# A nanobody against a Woesebacteria four-helix bundle protein

The surface that the nanobody covered on its target, a four-helix bundle protein from Candidatus Woesebacteria, was mostly helical. It included a stretch of the C-terminal helix, where leucines and methionines lay among small serine and alanine residues, along with neighbouring helical segments and the N-terminal loop.

Target sequence: MSSSFGGIPRSLERGGCHKITKKFPKDELYGVISQLRRASSSVPANIVEGFYRHSTKELINFLFNARGSTGEVIYFLLLSKDLGYIDQERYIKMREKCELLAMSINALINSLNKK

Starting nanobody: QVQLVESGGGPVEAGGSLRLSCAASGRTSDIFAMAWFRQAPGKEREFLSVLAWEGGSTSIADSVKGRFTMSRDPAKITVYLQMNGLKPEDTAVYYCAAVSVSNLGSFLSGDDGLDWGQGTQVTVSS

Here is the predicted structure of the unmutated complex.
């Protein structure tokens, strides 16, 4: 059953960290680039899929998966900064966005458990 | 896009209270969460609180737990930040942010992920 959210967001079509990784070295195509793109795309994908499920318990499980993928994004962003692919300012900006998303997911899970 | 307008800031004496408001307009139908941040001069933006729109549950940063609470008006797309026991170190520009489902890809791209308000100044005098 659908929620208050509309259809699949247009941002999922352009997905994840594709823009930021375009300037990474080609040697990382199957390394950091692949991992960052996969993890960042998994976050919204799990949130959307959870909302198409039929039970609150299933939705919560997909939200846990989205939280885990958010943690992976944070890790690969840190690695990208340490390897010099993104600077400190960009890393902090993106990490803040990921941390807010993780906190938002946690707040939603709490809402679903109490109601 | 979502437009956010903060209000309720201003000067206040130490120990005092303020209530900030953030009203959302525009494309608000898929708002996932709304949040409060602050930024003091020369410092990084600091997370304060987030509210999940569905169900209204909140999470508060440890630095302000016990003093700040976040709430919403279910009849409007509006959130509040109640700030009690204000200290001079709470002096900052306070920002509202929205996370929508349509922005999740942009959110993680690093350029235009969040919708932000213009901010409201809080100045706490000793």
């Amino acid at each position: 059953m659908s929620s208050s959210f509309g259809g699949i967001p247009r941002s999922l079509e352009r997905g994840g960290c594709h823009k930021i990784t375009k300037k990474f070295p080609k040697d990382e195509l199957y390394g950091v680039i692949s991992q960052l793109r996969r993890a960042s795309s998994s976050v919204p994908a799990n949130i959307v899929e959870g909302f198409y499920r039929h039970s609150t318990k299933e939705l919560i499980n997909f939200l846990f998966n989205a939280r885990g993928s958010t943690g992976e994004v944070i890790y690969f962003l840190l690695l990208s900064k340490d390897l010099g692919y993104i600077d400190q300012e960009r890393y902090i900006k993106m990490r803040e966005k990921c941390e807010l998303l993780a906190m938002s997911i946690n707040a939603l899970i709490n809402s679903l458990n109490k109601k | 896009q979502v437009q956010l307008v903060e209000s309720g800031g201003g000067p206040v004496e130490a120990g005092g209270s303020l209530r900030l408001s953030c009203a959302a307009s525009g494309r608000t139908s898929d708002i996932f969460a709304m949040a409060w941040f602050r930024q003091a001069p020369g410092k990084e933006r600091e997370f304060l609180s987030v509210l999940a729109w569905e169900g209204g549950s909140t999470s508060i940063a440890d630095s302000v737990k016990g003093r700040f609470t976040m709430s919403r008006d279910p009849a409007k797309i509006t959130v509040y930040l109640q700030m009690n026991g204000l200290k001079p170190e709470d002096t900052a520009v306070y920002y509202c942010a929205a996370v929508s489902v349509s922005n999740l890809g942009s959110f993680l791209s690093g350029d235009d992920g969040l919708d932000w308000g213009q901010g409201t100044q809080v100045t706490v005098s000793s």

Every structure and binding effect described here was predicted by computation rather than measured. Residues are numbered sequentially along each chain, without an antibody numbering scheme. Each candidate was made from the best design so far and compared with it.

## The edges of CDR3 and CDR2

The first candidate, S106Y in CDR3, ranked about level with the starting design and was not kept. Serine had only grazed target S11, whereas tyrosine rested against it. Contacts elsewhere were both gained and lost, with no apparent net benefit.

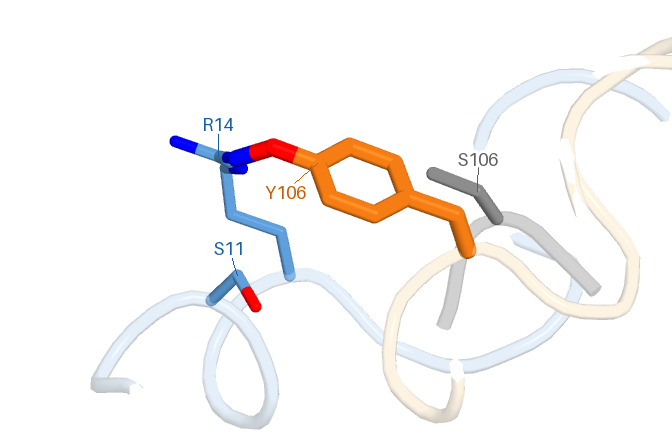
S106Y, with the old side chain in gray, the new one in orange, and target S11 and R14 in blue. Each close-up shows one of several predicted models, with close polar atoms joined by dashes; a bond that most other predictions lack is treated as absent in the text.

E54Q in CDR2 left predicted affinity essentially unchanged and was also set aside. Both residues hydrogen-bonded to target S111 through their backbone, which may explain why the side-chain charge mattered little.

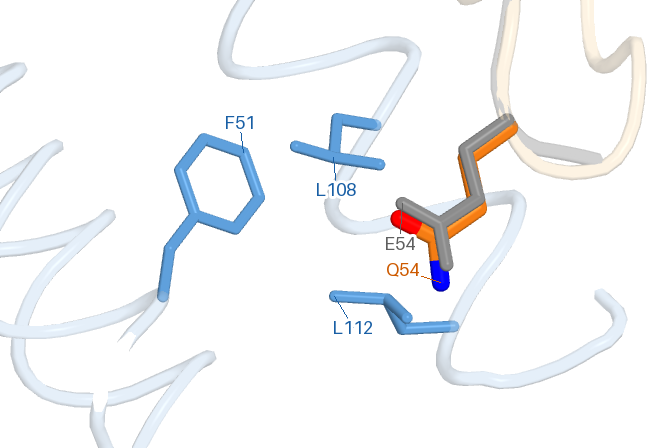
E54Q beside target F51, L108 and L112.

## CDR2 against the C-terminal helix

With A52G, predicted affinity was lower. The alanine had nestled against target A107 and L108, and the glycine variant could not be placed reliably on the target. Losing the methyl group probably removed useful packing, and may also have loosened the loop.

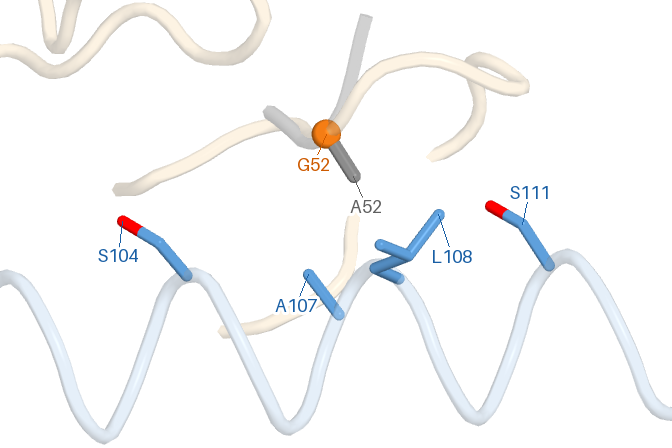
A52G laid onto the earlier design's pose, with target S104, A107, L108 and S111.

The V50E candidate ranked far lower. Valine had lain against target M103 and S104, while glutamate yielded no dependable model of the complex. A likely cause was the cost of stripping water from a carboxylate at a largely nonpolar site.

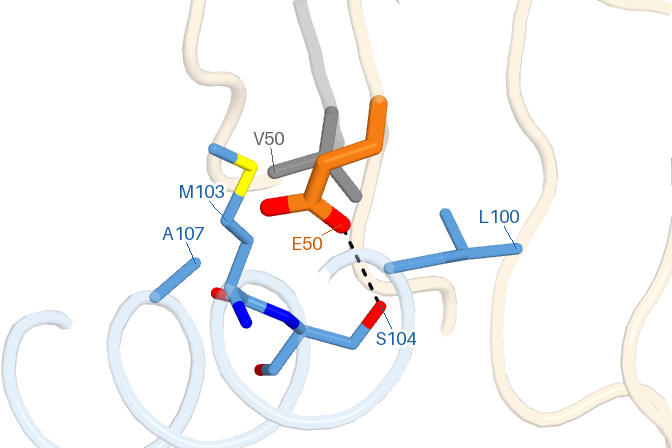
V50E facing target L100, M103, S104 and A107.

## The rim formed by CDR1 and CDR2

D30S in CDR1 made no appreciable difference to the ranking and was not carried forward. Aspartate had brushed target F5, and serine found no lasting partner. Binder E54 gained a contact with target L108, to no evident advantage.

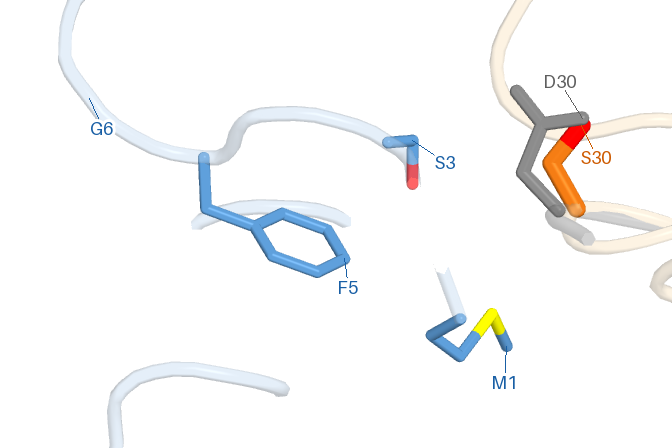
D30S near target M1, S3, F5 and G6.

In CDR2, S57L lowered predicted affinity. Serine had sat against target S111, hydrogen-bonding with both its backbone and its side chain. With leucine the binding geometry became uncertain, perhaps because the larger residue did not fit so close to the helix.

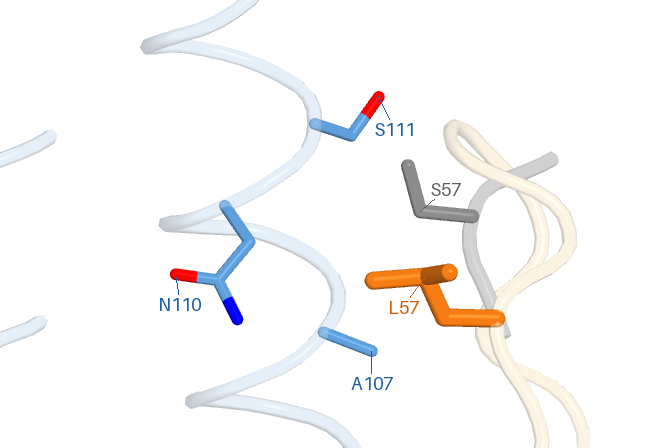
S57L alongside target A107, N110 and S111.

One position earlier, G56R also ranked lower. Glycine had made only glancing contact with target S111, and the variant had no well-defined placement. These contacts did not explain the loss, although glycine can adopt turn conformations that are costly for arginine.

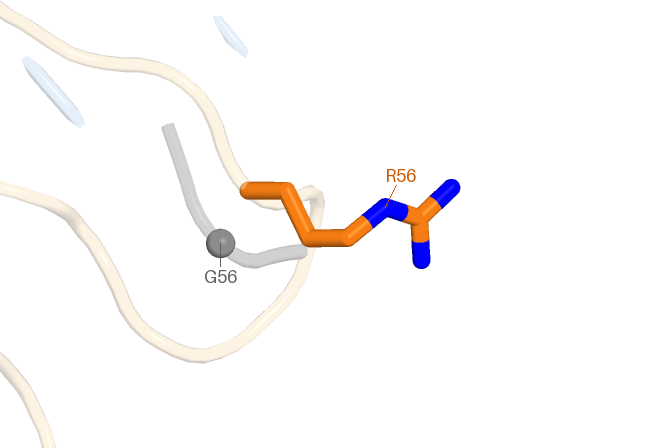
G56R, with no target residue near enough to be drawn.

## CDR3 and CDR1 across the bundle

Predicted affinity was lower for L108V in the binder's CDR3. The leucine had reached target S40 and V43, but no trustworthy arrangement emerged with valine. Being shorter and branched nearer the backbone, valine may have failed to fill the same space.

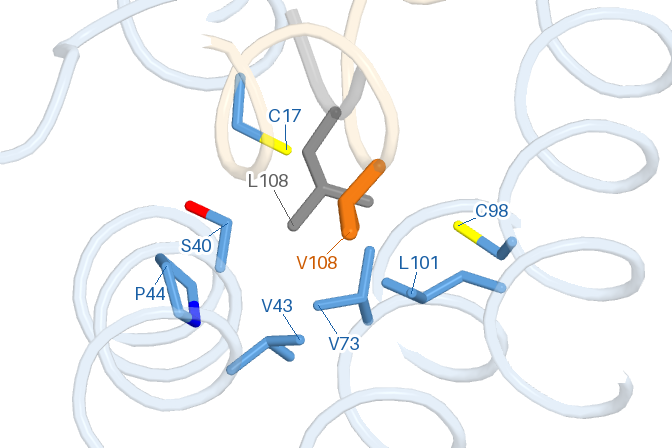
Binder L108V among target C17, S40, V43, P44, C98 and L101.

S29V in CDR1 ranked about the same as the starting design, which remained the best design so far. A faint contact with target S4 disappeared, and valine formed no stable replacement, suggesting that this position contributed little.

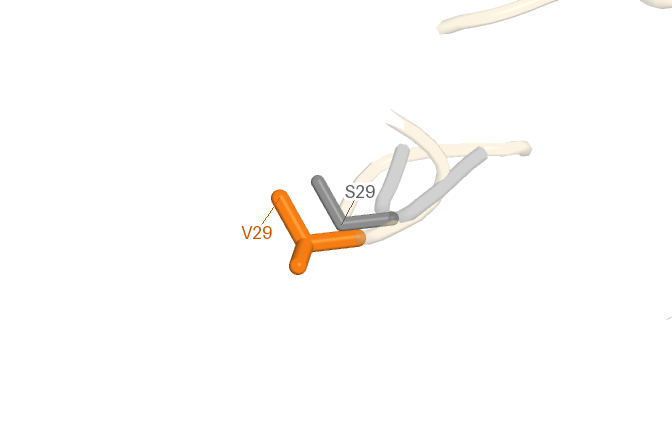
S29V, with no target residue within drawing distance.

The substitution F32D, in the same loop, gave lower predicted affinity. The phenyl ring had contacted target F5, S104, I105 and L108, whereas the aspartate variant could not be positioned with confidence. A short, charged side chain was presumably a poor match for this mostly hydrophobic patch.

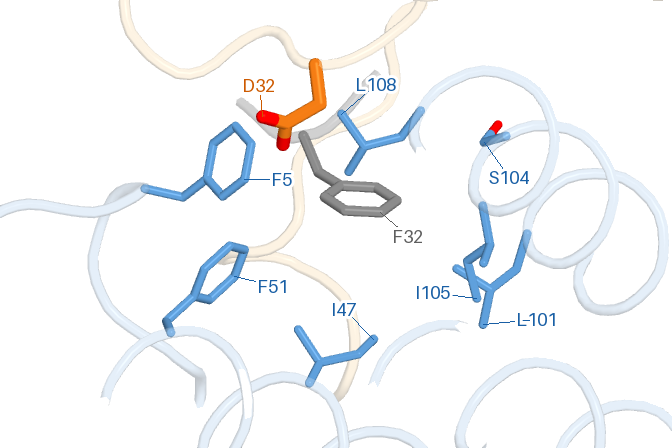
F32D amid target F5, I47, F51, S104, I105 and L108.

## CDR2 around target A107

S57G ranked higher and became the best design so far. Glycine gave up the hydrogen bonds to target S111 and only skimmed that residue and target A107. Binder E54 gained packing against target L108, while binder L108 lost its contact with target V43 and binder D111 lost its packing and salt bridge with target K19. These changes did not readily explain the gain. Taken with S57L, the result suggested that small size or backbone freedom mattered more here than hydrogen bonding.

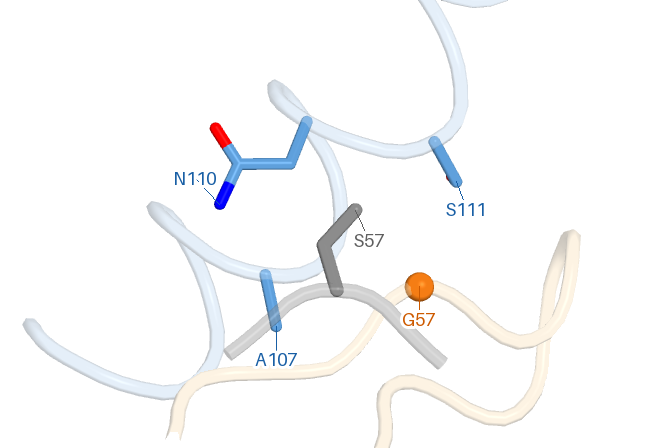
S57G next to target A107, N110 and S111.

Added to the S57G design, A52I made predicted affinity far lower. Alanine had still been fitting against target A107 and L108, and isoleucine left the complex poorly defined. The branched side chain probably needed more room than the helix allowed.

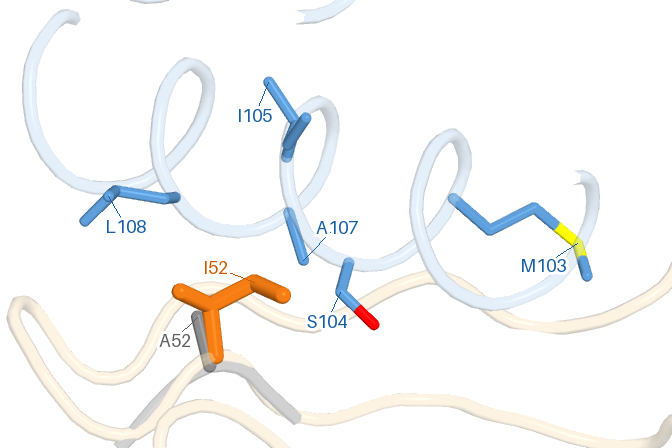
A52I superimposed on the earlier design's pose, with target M103, S104, I105, A107 and L108.

The candidate carrying S59R ranked lower. Serine had lightly touched target M103 and A107, and the model gave no reliable position for the variant. Arginine's bulk or charge may have been unwelcome, but such sparse contacts left the cause open.

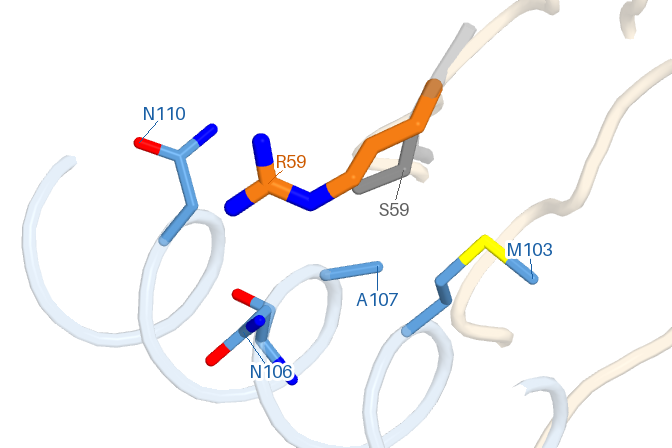
S59R opposite target M103, N106, A107 and N110.

When A52G was tried again, now alongside S57G, it ranked far lower. Alanine's packing against target A107 and L108 again gave way to an uncertain complex. All the results at this position were consistent with a space suited to a methyl group, which glycine left empty and isoleucine overfilled.

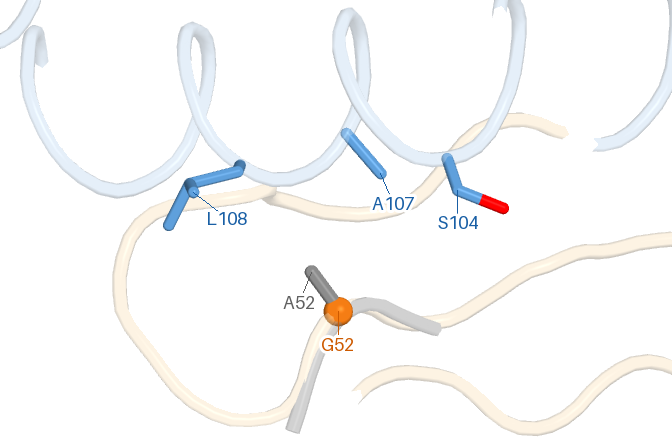
A52G overlaid on the earlier design's pose, with target S104, A107 and L108.

## CDR1 and CDR3 around target L100

With A33F in CDR1, predicted affinity was far higher. In the S57G design, alanine had scarcely reached target S104, whereas phenylalanine lay against target L100, L101 and S104. The nanobody shifted on the target: binder L108 gained contacts with target V43 and L101, and binder D111 recovered its salt bridge to target K19. In exchange, binder F32 lost contact with target S104, and binder F37 and V99 with target L100.

The ring probably covered hydrophobic surface beyond alanine's reach, although the accompanying rearrangement may also have contributed. S57G+A33F became the best design so far.

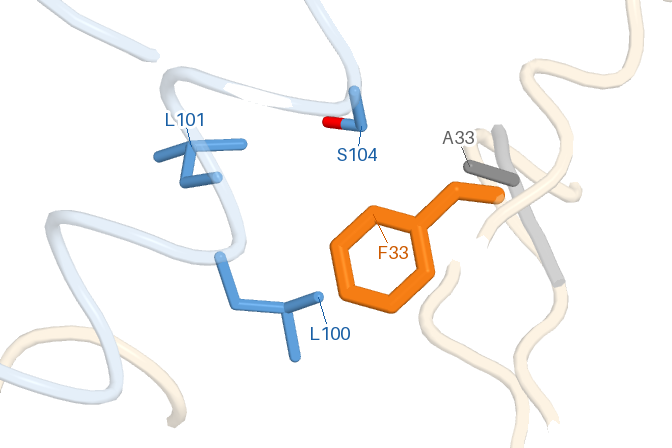
A33F against target L100, L101 and S104.

L114Y in CDR3 ranked higher and was retained. The leucine had contacted target K97 and L100 in the starting design, but by this stage had no persistent partner. Tyrosine reached target L100, and binder L108 regained contact with target S40. The longer aromatic side chain plausibly spanned a gap that leucine no longer could.

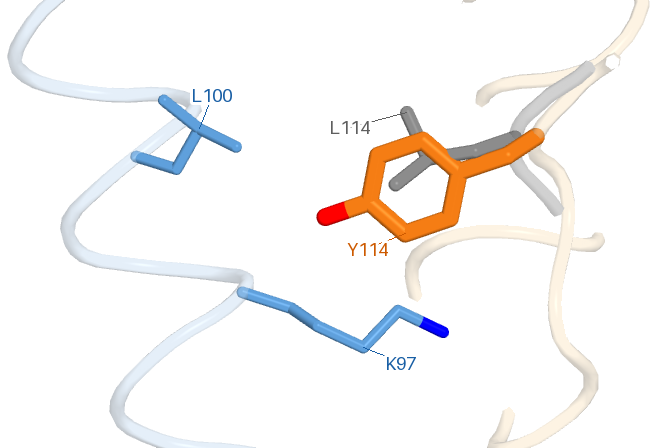
L114Y beside target K97 and L100.

## The interface as a whole

The best design overall was A33F+S57G+L114Y. It ranked far higher than the starting nanobody, and its interface was modelled with confidence.

Final nanobody: QVQLVESGGGPVEAGGSLRLSCAASGRTSDIFFMAWFRQAPGKEREFLSVLAWEGGGTSIADSVKGRFTMSRDPAKITVYLQMNGLKPEDTAVYYCAAVSVSNLGSFLSGDDGYDWGQGTQVTVSS

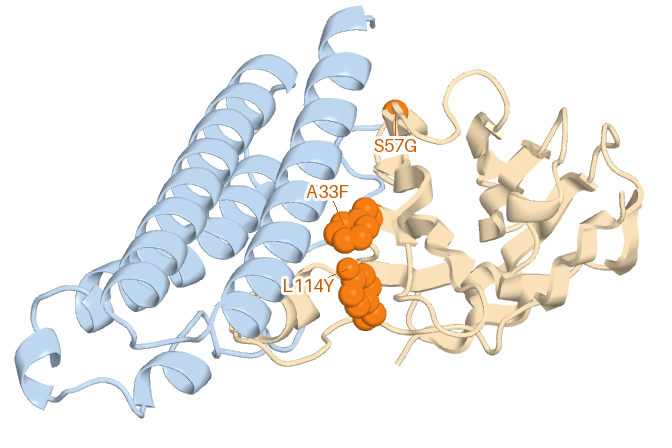
The whole final complex, with the target in pale blue, the binder in pale orange, and the side chains that differ from the start as orange spheres.

The predictions favored hydrophobic coverage of the target's C-terminal helix. In the final model, binder F33, F47, V50 and Y114 converged on target L100, and aromatic residues at positions 33 and 114 had each raised predicted affinity. Binder F32 occupied a patch formed by target I47, F51, L101, I105 and L108. Binder L108, preferred over valine, met target S40, V43 and L101. Polar contacts accompanied this core, including the salt bridge from binder D111 to target K19 and CDR3 backbone hydrogen bonds to target K97, though no substitution tested these directly.

Where CDR2 approached target A107, L108 and S111, the predictions favored small residues: alanine at binder position 52 and glycine at 56 and 57. They were indifferent to the substitutions tried at binder positions 29, 30, 54 and 106. They argued against acidic residues at the binder's hydrophobic positions 32 and 50, arginine at 56 or 59, leucine at 57, and either removing or enlarging the methyl group at 52.